Biochemist: The target is the plasmid maintenance system killer protein from Corynebacterium, possibly one domain of it. The binder is a nanobody, and each chain is numbered straight along its own sequence, not by an antibody scheme.
Target sequence: MTRAYRRKIQILAAARDEQDLRRVKSLHLERLQGNRSGTSSIRITKQFRLVIRFETGEDGRIAVVIELVDYH
Starting nanobody: QVQLQESGGGLVQPGGSLRLSCAASGDISRFMVMGWYRQSPGKQRELVATIFNVGFTTHVYSVKGRFTISRENAKNAWYLQMNSLKPEDTGVYYCHARSFSGEQSWGQGTQVTVSS

Co-folded model of the target and the binder:
Amino acid sequence: MTRAYRRKIQILAAARDEQDLRRVKSLHLERLQGNRSGTSSIRITKQFRLVIRFETGEDGRIAVVIELVDYH
Amino acid sequence: QVQLQESGGGLVQPGGSLRLSCAASGDISRFMVMGWYRQSPGKQRELVATIFNVGFTTHVYSVKGRFTISRENAKNAWYLQMNSLKPEDTGVYYCHARSFSGEQSWGQGTQVTVSS
Repeated sequence: MTRAYRRKIQILAAARDEQDLRRVKSLHLERLQGNRSGTSSIRITKQFRLVIRFETGEDGRIAVVIELVDYH
Repeated sequence: QVQLQESGGGLVQPGGSLRLSCAASGDISRFMVMGWYRQSPGKQRELVATIFNVGFTTHVYSVKGRFTISRENAKNAWYLQMNSLKPEDTGVYYCHARSFSGEQSWGQGTQVTVSS
């Protein structure tokens, strides 16, 4: 079980906006286009990415995971 | 190879509750992520809720506040508590897990029907 995985998920859980995630270069944040407009992807492992969306919560924006995607 | 088996589905009236269980045949601490998907008639399977090995959970907007994912490592199981059910929640619910090696496991599915 990798320390990088744990750190990346903790960063995601605490993130309030895309800037918080973009500061972490190993996440390789990418904004998605087309029918996935308004979402971003981040890399958790070499084989595994999350598609996320920020939504408004009580204390500002909160990251929500909407897809789990394999990388090839 | 870990096998997954869902239980707890059924027929329920709008506004009702169900609790889905996913029983794993092995140690779930090996999973990076565990979750629930659903598939409504004529639609593609969609992610509903996720719990990560470190304990962080997320739920899609359509079920936020109504559904709660949780787990019991000692029982090698995770759950989906579904409250305030709506007809649009009708579908087959699958539990799913992914190991750190990238291996995926799927249950066979349990039917949830919300109808008056």
What does the site look like?

Structural biologist: One caution first: every structure and every effect on binding discussed here is computed, not measured, and whether any of these designs really binds is unknown. The modelled site is largely greasy. The target offers Tyr5, Arg6, Ile9, Leu12 and Ala13 from a helix, and Phe48, Leu50 and Val64 to Leu68 from strands, with acidic Asp70 at one side. On the binder, CDR1 places Met32 on Tyr5 and Phe48, and Val33 on Leu68. CDR2 lays Phe52 over Tyr5, Ile9, Leu50 and Val65, with Val54, Phe56 and Thr58 nearby. In CDR3, Arg98 touches Phe48 and forms a salt bridge with Asp70. The backbones of Met32 and Asn53 both hydrogen-bond to Tyr5.

Biochemist: Trial 1 changes one CDR1 residue, Val33 to Thr. What is the outcome?

Structural biologist: It is predicted to be damaging, so the starting design remains the running best. Val33 rests against the target's Leu68. For Thr33 the model settles on no reliable placement, so its contacts can't be read. Thr is close to Val in size but polar, which probably suits a greasy neighbor less well.

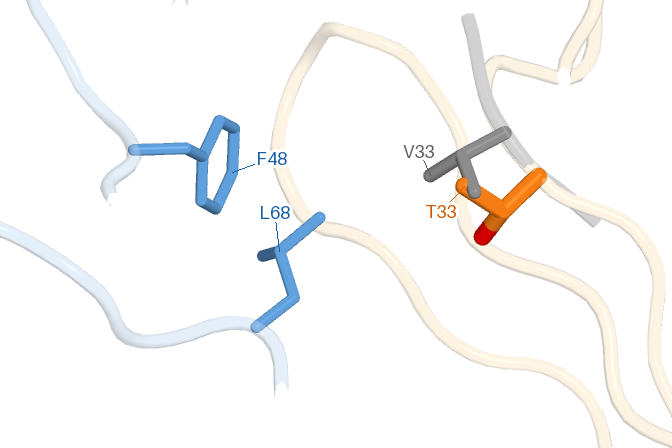
Val33 to Thr, with the old side chain in gray, the new one in orange, and the target's Phe48 and Leu68 in blue. Each close-up shows one of several predicted models, with close polar atoms joined by dashes; the text follows the consensus of the predictions, so the two can differ.

Biochemist: Trial 2 pairs two CDR2 substitutions, Phe52 to Tyr and His59 to Thr. How does the pair fare?

Structural biologist: It is predicted to be severely damaging, and the running best stays as it was. Phe52 sits among the target's Tyr5, Ile9, Leu50 and Val65, while His59 only grazes Val64. The variant has no dependable modelled pose. Tyr52 would bring a hydroxyl into a mostly greasy spot, a likely problem, but the pair doesn't separate the two effects.

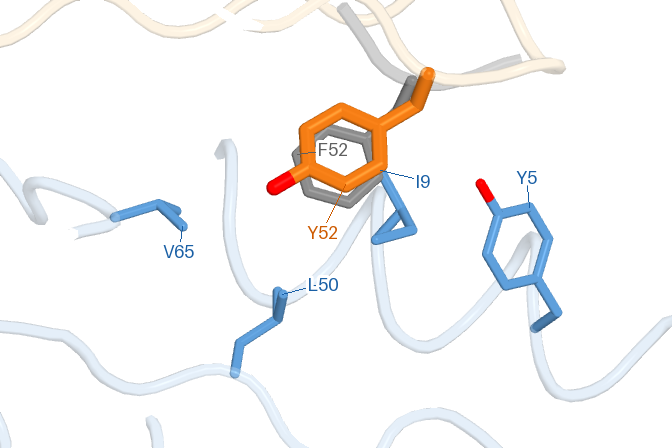
Phe52 to Tyr, shown with the target's Tyr5, Ile9, Leu50 and Val65.

Biochemist: Trial 3 turns to CDR3, with Arg98 to Leu. Does losing the charge matter?

Structural biologist: The substitution is predicted to be advantageous, and Leu98 enters the running best. Arg98 touches the target's Phe48 and pairs with Asp70. Leu98 gives up that salt bridge but keeps Phe48 and adds Leu68. An uncharged, greasy side chain probably suits these two neighbors better. Elsewhere, Met32 trades Phe48 for Thr45, and framework Leu47 loses Glu67 and Leu68.

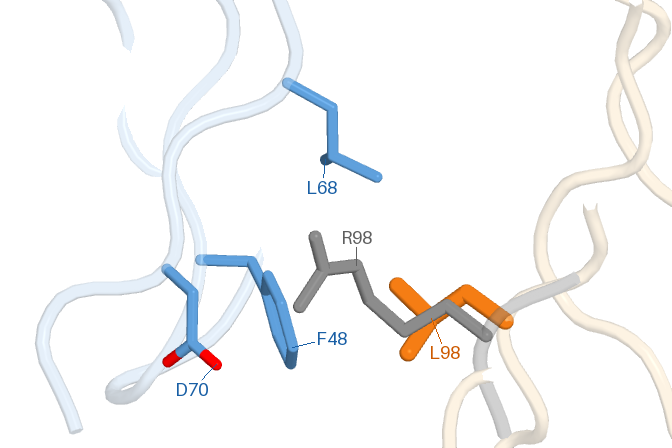
Arg98 to Leu, beside the target's Phe48, Leu68 and Asp70.

Biochemist: Trial 4 is Thr58 to Lys, at the end of CDR2. What do the predictions say?

Structural biologist: Severely damaging, so Thr58 stays in the running best. Its side chain hydrogen-bonds to the backbone of the target's Val65 and also rests against that residue. With Lys58 the model finds no trustworthy pose. The likely trouble is a long, charged chain where a small one fits.

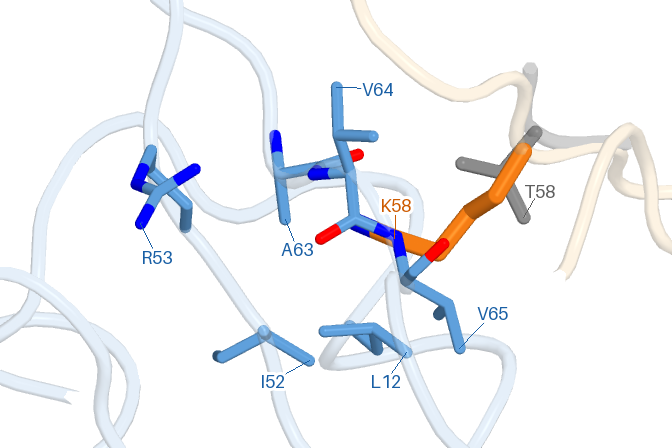
Thr58 to Lys, laid onto the earlier design's pose, near the target's Leu12, Ile52, Arg53, Ala63, Val64 and Val65.

Biochemist: Trial 5 puts a greasy residue at the same position, Thr58 to Leu. Is that any different?

Structural biologist: It too is predicted to be severely damaging, and the running best doesn't change. Again there is no reliable pose to read. Leu58 has no charge, but it is bulkier than Thr and can't make the side-chain hydrogen bond to Val65, which may be what costs it.

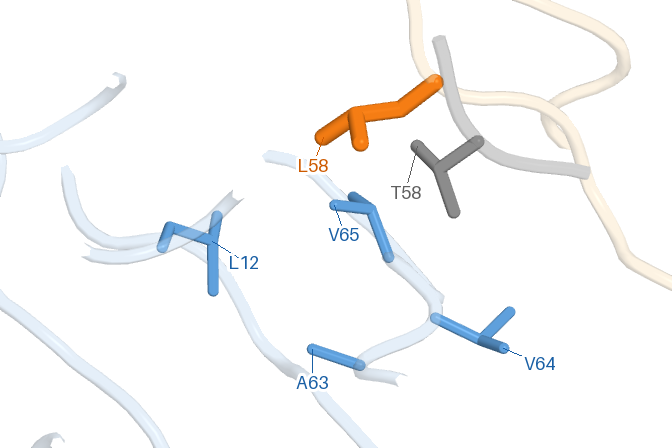
Thr58 to Leu, with the target's Leu12, Ala63, Val64 and Val65.

Biochemist: Trial 6 combines Phe52 to Gln in CDR2 with Phe100 to Tyr in CDR3. What happens?

Structural biologist: The pair is predicted to be severely damaging and is not carried forward. Phe52 covers the target's Tyr5, Ile9, Leu50 and Val65; Phe100 touches Met1 and Tyr5. Neither replacement has a dependable modelled position. Gln52 swaps an aromatic ring for a polar chain in greasy surroundings, a plausible cause, though Tyr100 may share the blame.

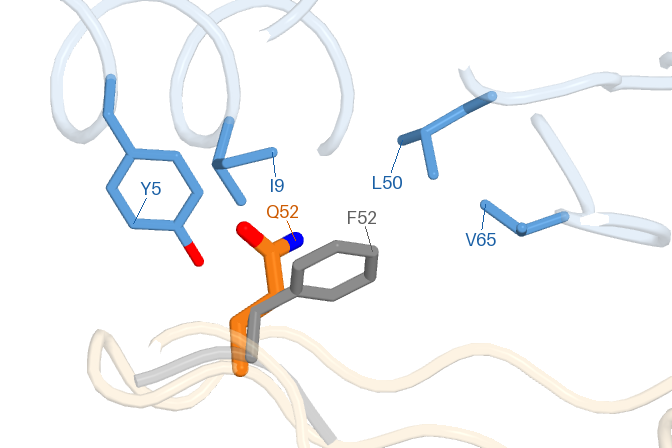
Phe52 to Gln, laid onto the earlier design's pose, with the target's Tyr5, Ile9, Leu50 and Val65.

Biochemist: Trial 7 makes two CDR2 substitutions, Val54 to Thr and Thr58 to Ser. Where does that lead?

Structural biologist: Together they are predicted to be advantageous, so Thr54 and Ser58 join the running best. Thr54 keeps Val54's contacts with the target's Arg6 and Ile9. Ser58 keeps both the side-chain hydrogen bond to Val65's backbone and the contact with Val65. Asn53 also gains contact with Tyr5. Small hydroxyl side chains evidently fit both places in the model, but the gain can't be assigned to either one.

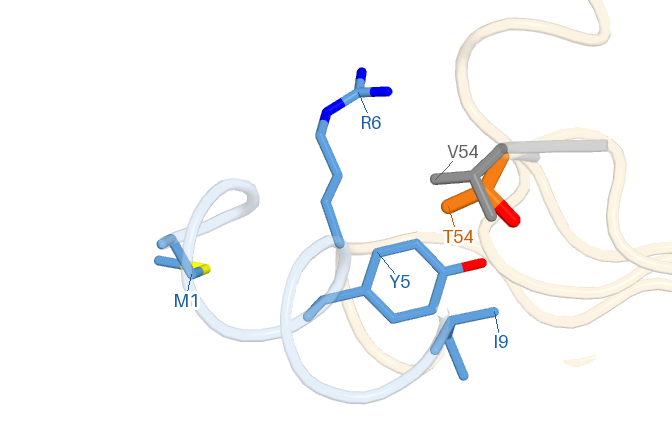
Val54 to Thr, near the target's Met1, Tyr5, Arg6 and Ile9.

Biochemist: Trial 8 returns to position 58 with Ser58 to Lys. What is the result?

Structural biologist: It is predicted to be severely damaging, and Ser58 stays. Ser58's hydrogen bond and contact with the target's Val65 give way to a Lys58 the model can't place reliably. This matches Thr58 to Lys, and the same inference applies: the side chain is too long and charged for this spot.

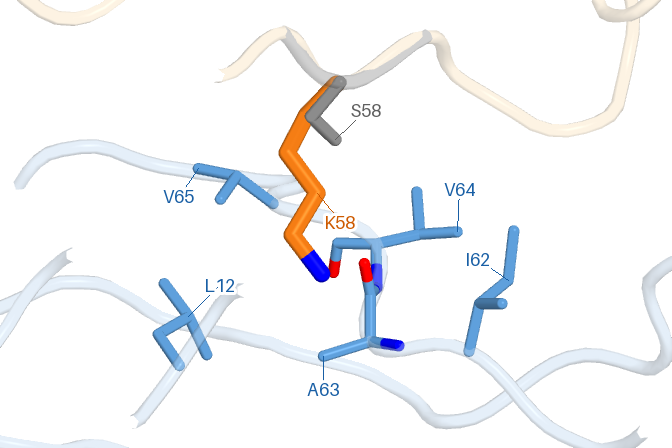
Ser58 to Lys, laid onto the earlier design's pose, with the target's Leu12, Ile62, Ala63, Val64 and Val65.

Biochemist: Trial 9 is Leu98 to Pro in CDR3. Can proline stand in for leucine?

Structural biologist: Not by these predictions: it is severely damaging, and the running best keeps Leu98. Pro98 still meets the target's Phe48 but loses Leu68, and the whole pose shifts. Phe52 leaves Tyr5, Asn53 loses its backbone hydrogen bond to Tyr5, and Thr54 leaves Arg6. Proline's rigid ring probably disturbs the loop's shape.

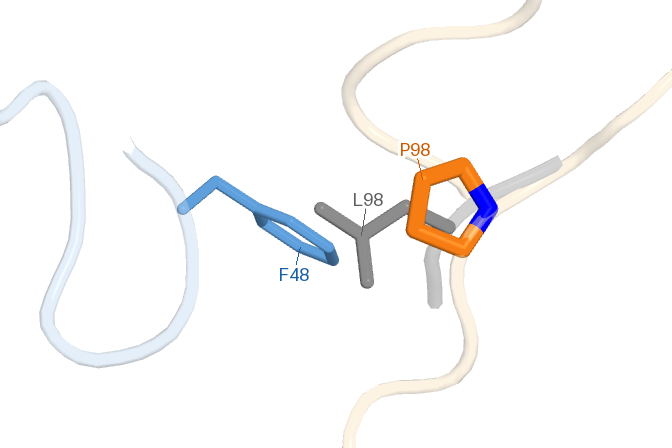
Leu98 to Pro, with the old binder laid onto the new pose, beside the target's Phe48.

Biochemist: Trial 10 joins Met32 to Leu in CDR1 with Asn53 to Val in CDR2. How do they do?

Structural biologist: The pair is predicted to be severely damaging and is dropped. Met32 and Asn53 each hydrogen-bond to the target's Tyr5 through their backbones, and both bonds vanish as the pose shifts. Leu32 lands on Ile9, Val53 just brushes Tyr5 and Arg6, and Phe52 loses Tyr5. Since those bonds don't come from side chains, the likelier culprit is the shift itself; which substitution causes it is unclear.

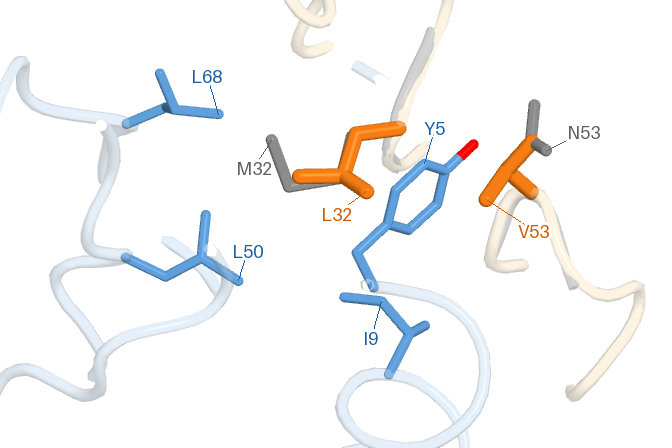
Met32 to Leu and Asn53 to Val, with the old binder laid onto the new pose, near the target's Tyr5, Ile9, Leu50 and Leu68.

Biochemist: Trial 11 pairs Asn53 to Asp with Leu98 to Gln. What comes of an acid near Arg6 and an amide in CDR3?

Structural biologist: Together they are predicted to be damaging, and the running best stands. Asp53 does form a salt bridge with the target's Arg6, and it keeps a hydrogen bond and contact with Tyr5. Gln98 holds on to Phe48 but loses Leu68. Around them, Met32 swaps Thr45 for Phe48, Val33 gains Leu68, and Gln104 loses Phe48. Polar Gln98 may suit its greasy neighbors poorly, but the pair leaves that open. An added salt bridge doesn't guarantee a better prediction.

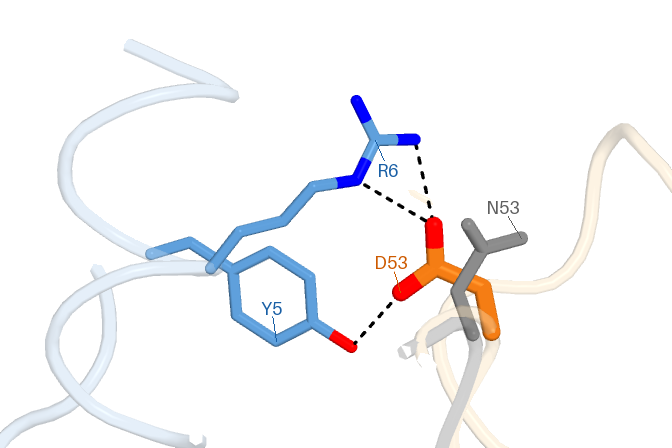
Asn53 to Asp, with the target's Tyr5 and Arg6.

Biochemist: Trial 12 takes Thr54 back to Val and adds His59 to Asn. Does the pair hold up?

Structural biologist: No, it is predicted to be severely damaging, so Thr54 and His59 remain. Yet the contacts hardly move: Val54 still touches the target's Arg6 and Ile9, and Asn59 grazes Val64 just as His59 does. Asn53 loses contact with Tyr5, and Phe100 with Thr2. Those small losses don't explain so large an effect.

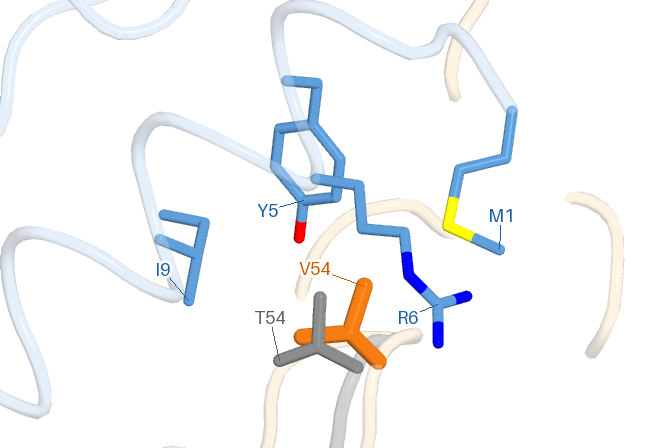
Thr54 to Val, near the target's Met1, Tyr5, Arg6 and Ile9.

Biochemist: Trial 13 is Ser101 to Gly in CDR3. What changes?

Structural biologist: Almost nothing: it is predicted to be tolerated, with no real change, and the running best keeps Ser101. Neither residue has a lasting contact with the target, which probably explains the indifference.

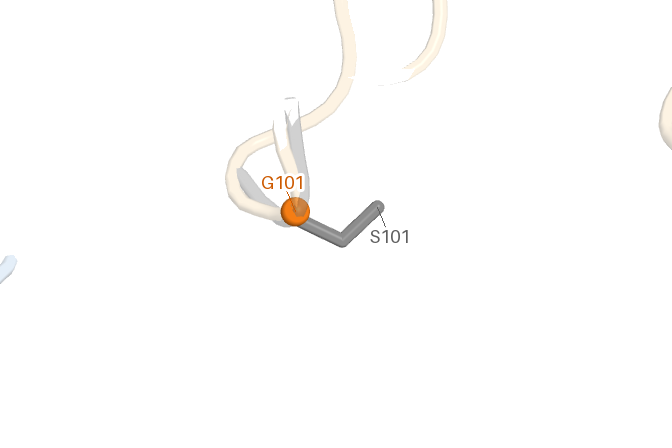
Ser101 to Gly, where no target residue is close enough to be drawn.

Biochemist: Trial 14 combines Phe56 to Tyr in CDR2 with Leu98 to Ala in CDR3. What is the verdict?

Structural biologist: The pair is predicted to be advantageous, and Tyr56 and Ala98 enter the running best. Tyr56 keeps the target's Ile9 and Ala13 but loses Leu12; Ala98 keeps Phe48 but loses Leu68. Phe52 also loses Tyr5, and Phe100 loses Thr2. In return, Met32 gains Ile44 and Phe48, and Gly102's backbone hydrogen-bonds to Gln47. Those gains may outweigh the losses, but neither substitution can claim the credit.

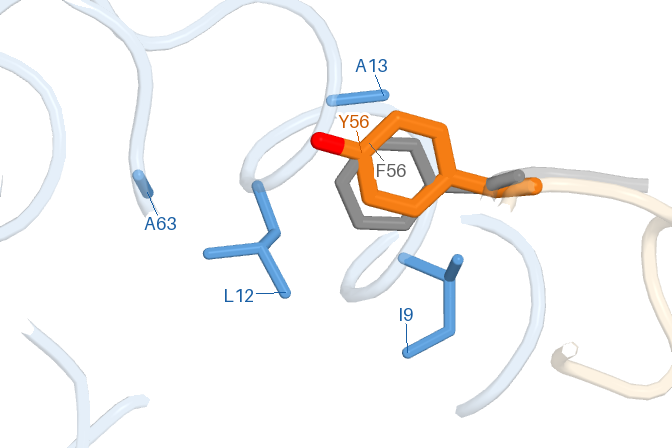
Phe56 to Tyr, with the target's Ile9, Leu12, Ala13 and Ala63.

Biochemist: Trial 15 strips position 58 down, Ser58 to Gly. Is a side chain needed there?

Structural biologist: Apparently so: the substitution is predicted to be severely damaging, and Ser58 stays. Gly58 loses both the hydrogen bond to the target's Val65 and the contact with it. Leu47 gains Glu67, Thr50 gains Val65 and Phe52 regains Tyr5, but these don't make up for it. The missing hydroxyl is the likely reason.

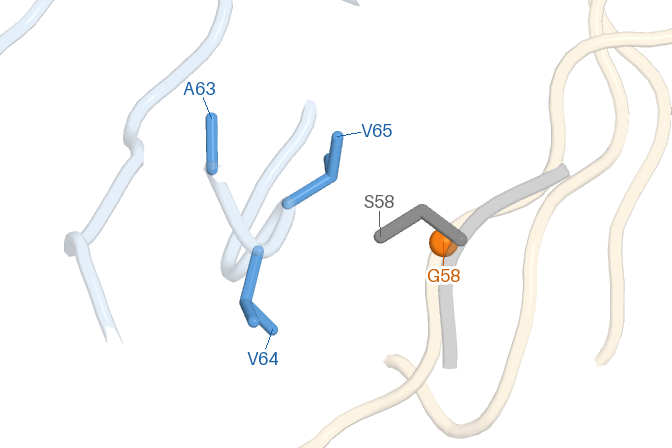
Ser58 to Gly, beside the target's Ala63, Val64 and Val65.

Biochemist: Trial 16 pairs Thr54 to Val with Tyr56 to Leu, both in CDR2. How does it compare?

Structural biologist: It is predicted to be damaging, and the running best is unchanged. Val54 keeps the target's Arg6 and Ile9 but exchanges Tyr5 for Met1. Leu56 still touches Ile9 and Ala13, and Met32 loses Thr45. Leu56 lacks Tyr56's aromatic ring and hydroxyl, which may matter, but Val54 could be equally responsible.

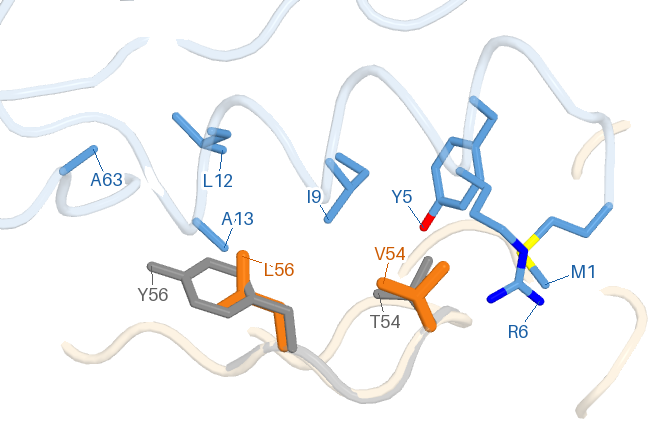
Thr54 to Val and Tyr56 to Leu, with the target's Met1, Tyr5, Arg6, Ile9, Leu12, Ala13 and Ala63.

Biochemist: So which design stands at the end?

Structural biologist: The one from trial 14, predicted to be far better than the start. It carries Thr54, Tyr56, Ser58 and Ala98.
Final nanobody: QVQLQESGGGLVQPGGSLRLSCAASGDISRFMVMGWYRQSPGKQRELVATIFNTGYTSHVYSVKGRFTISRENAKNAWYLQMNSLKPEDTGVYYCHAASFSGEQSWGQGTQVTVSS

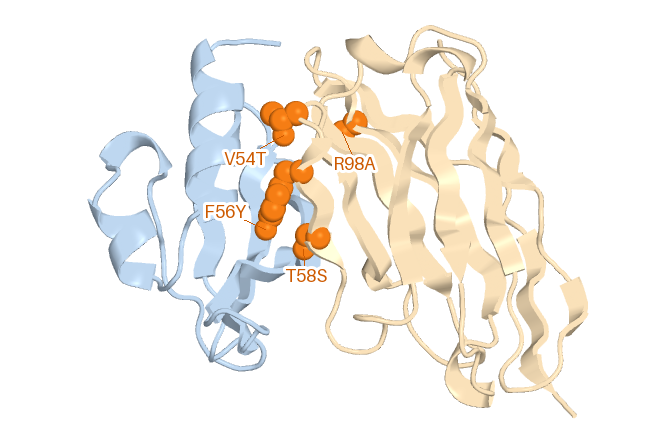
The whole final complex, with the target in pale blue, the binder in pale orange, and the side chains that differ from the start as orange spheres.

Biochemist: What does this target want from a binder?

Structural biologist: The clearest lesson is at binder position 58. The predictions favor a small hydroxyl side chain, Ser or Thr, bonded to Val65's backbone; Lys, Leu and Gly all fail there. Position 98 favors a small or greasy, uncharged residue against Phe48. Leu beats Arg on its own, Ala does well only as part of a pair, and Pro is best avoided.

Biochemist: And the rest of CDR1 and CDR2?

Structural biologist: Keep Val33 nonpolar. Keep Phe52, since both pairs that replace it with something more polar do badly, though neither isolates it. The same doubt covers Thr54, favored over Val in every pair tested, and Tyr56, an aromatic resting on Ile9 and Ala13. Met32 and Asn53 are best left alone, because their backbones hold Tyr5 and both pairs that alter Asn53 lose ground. Ser101 is free to vary, at least to Gly. Above all, the predictions favor a close fit to the greasy surface over added charge.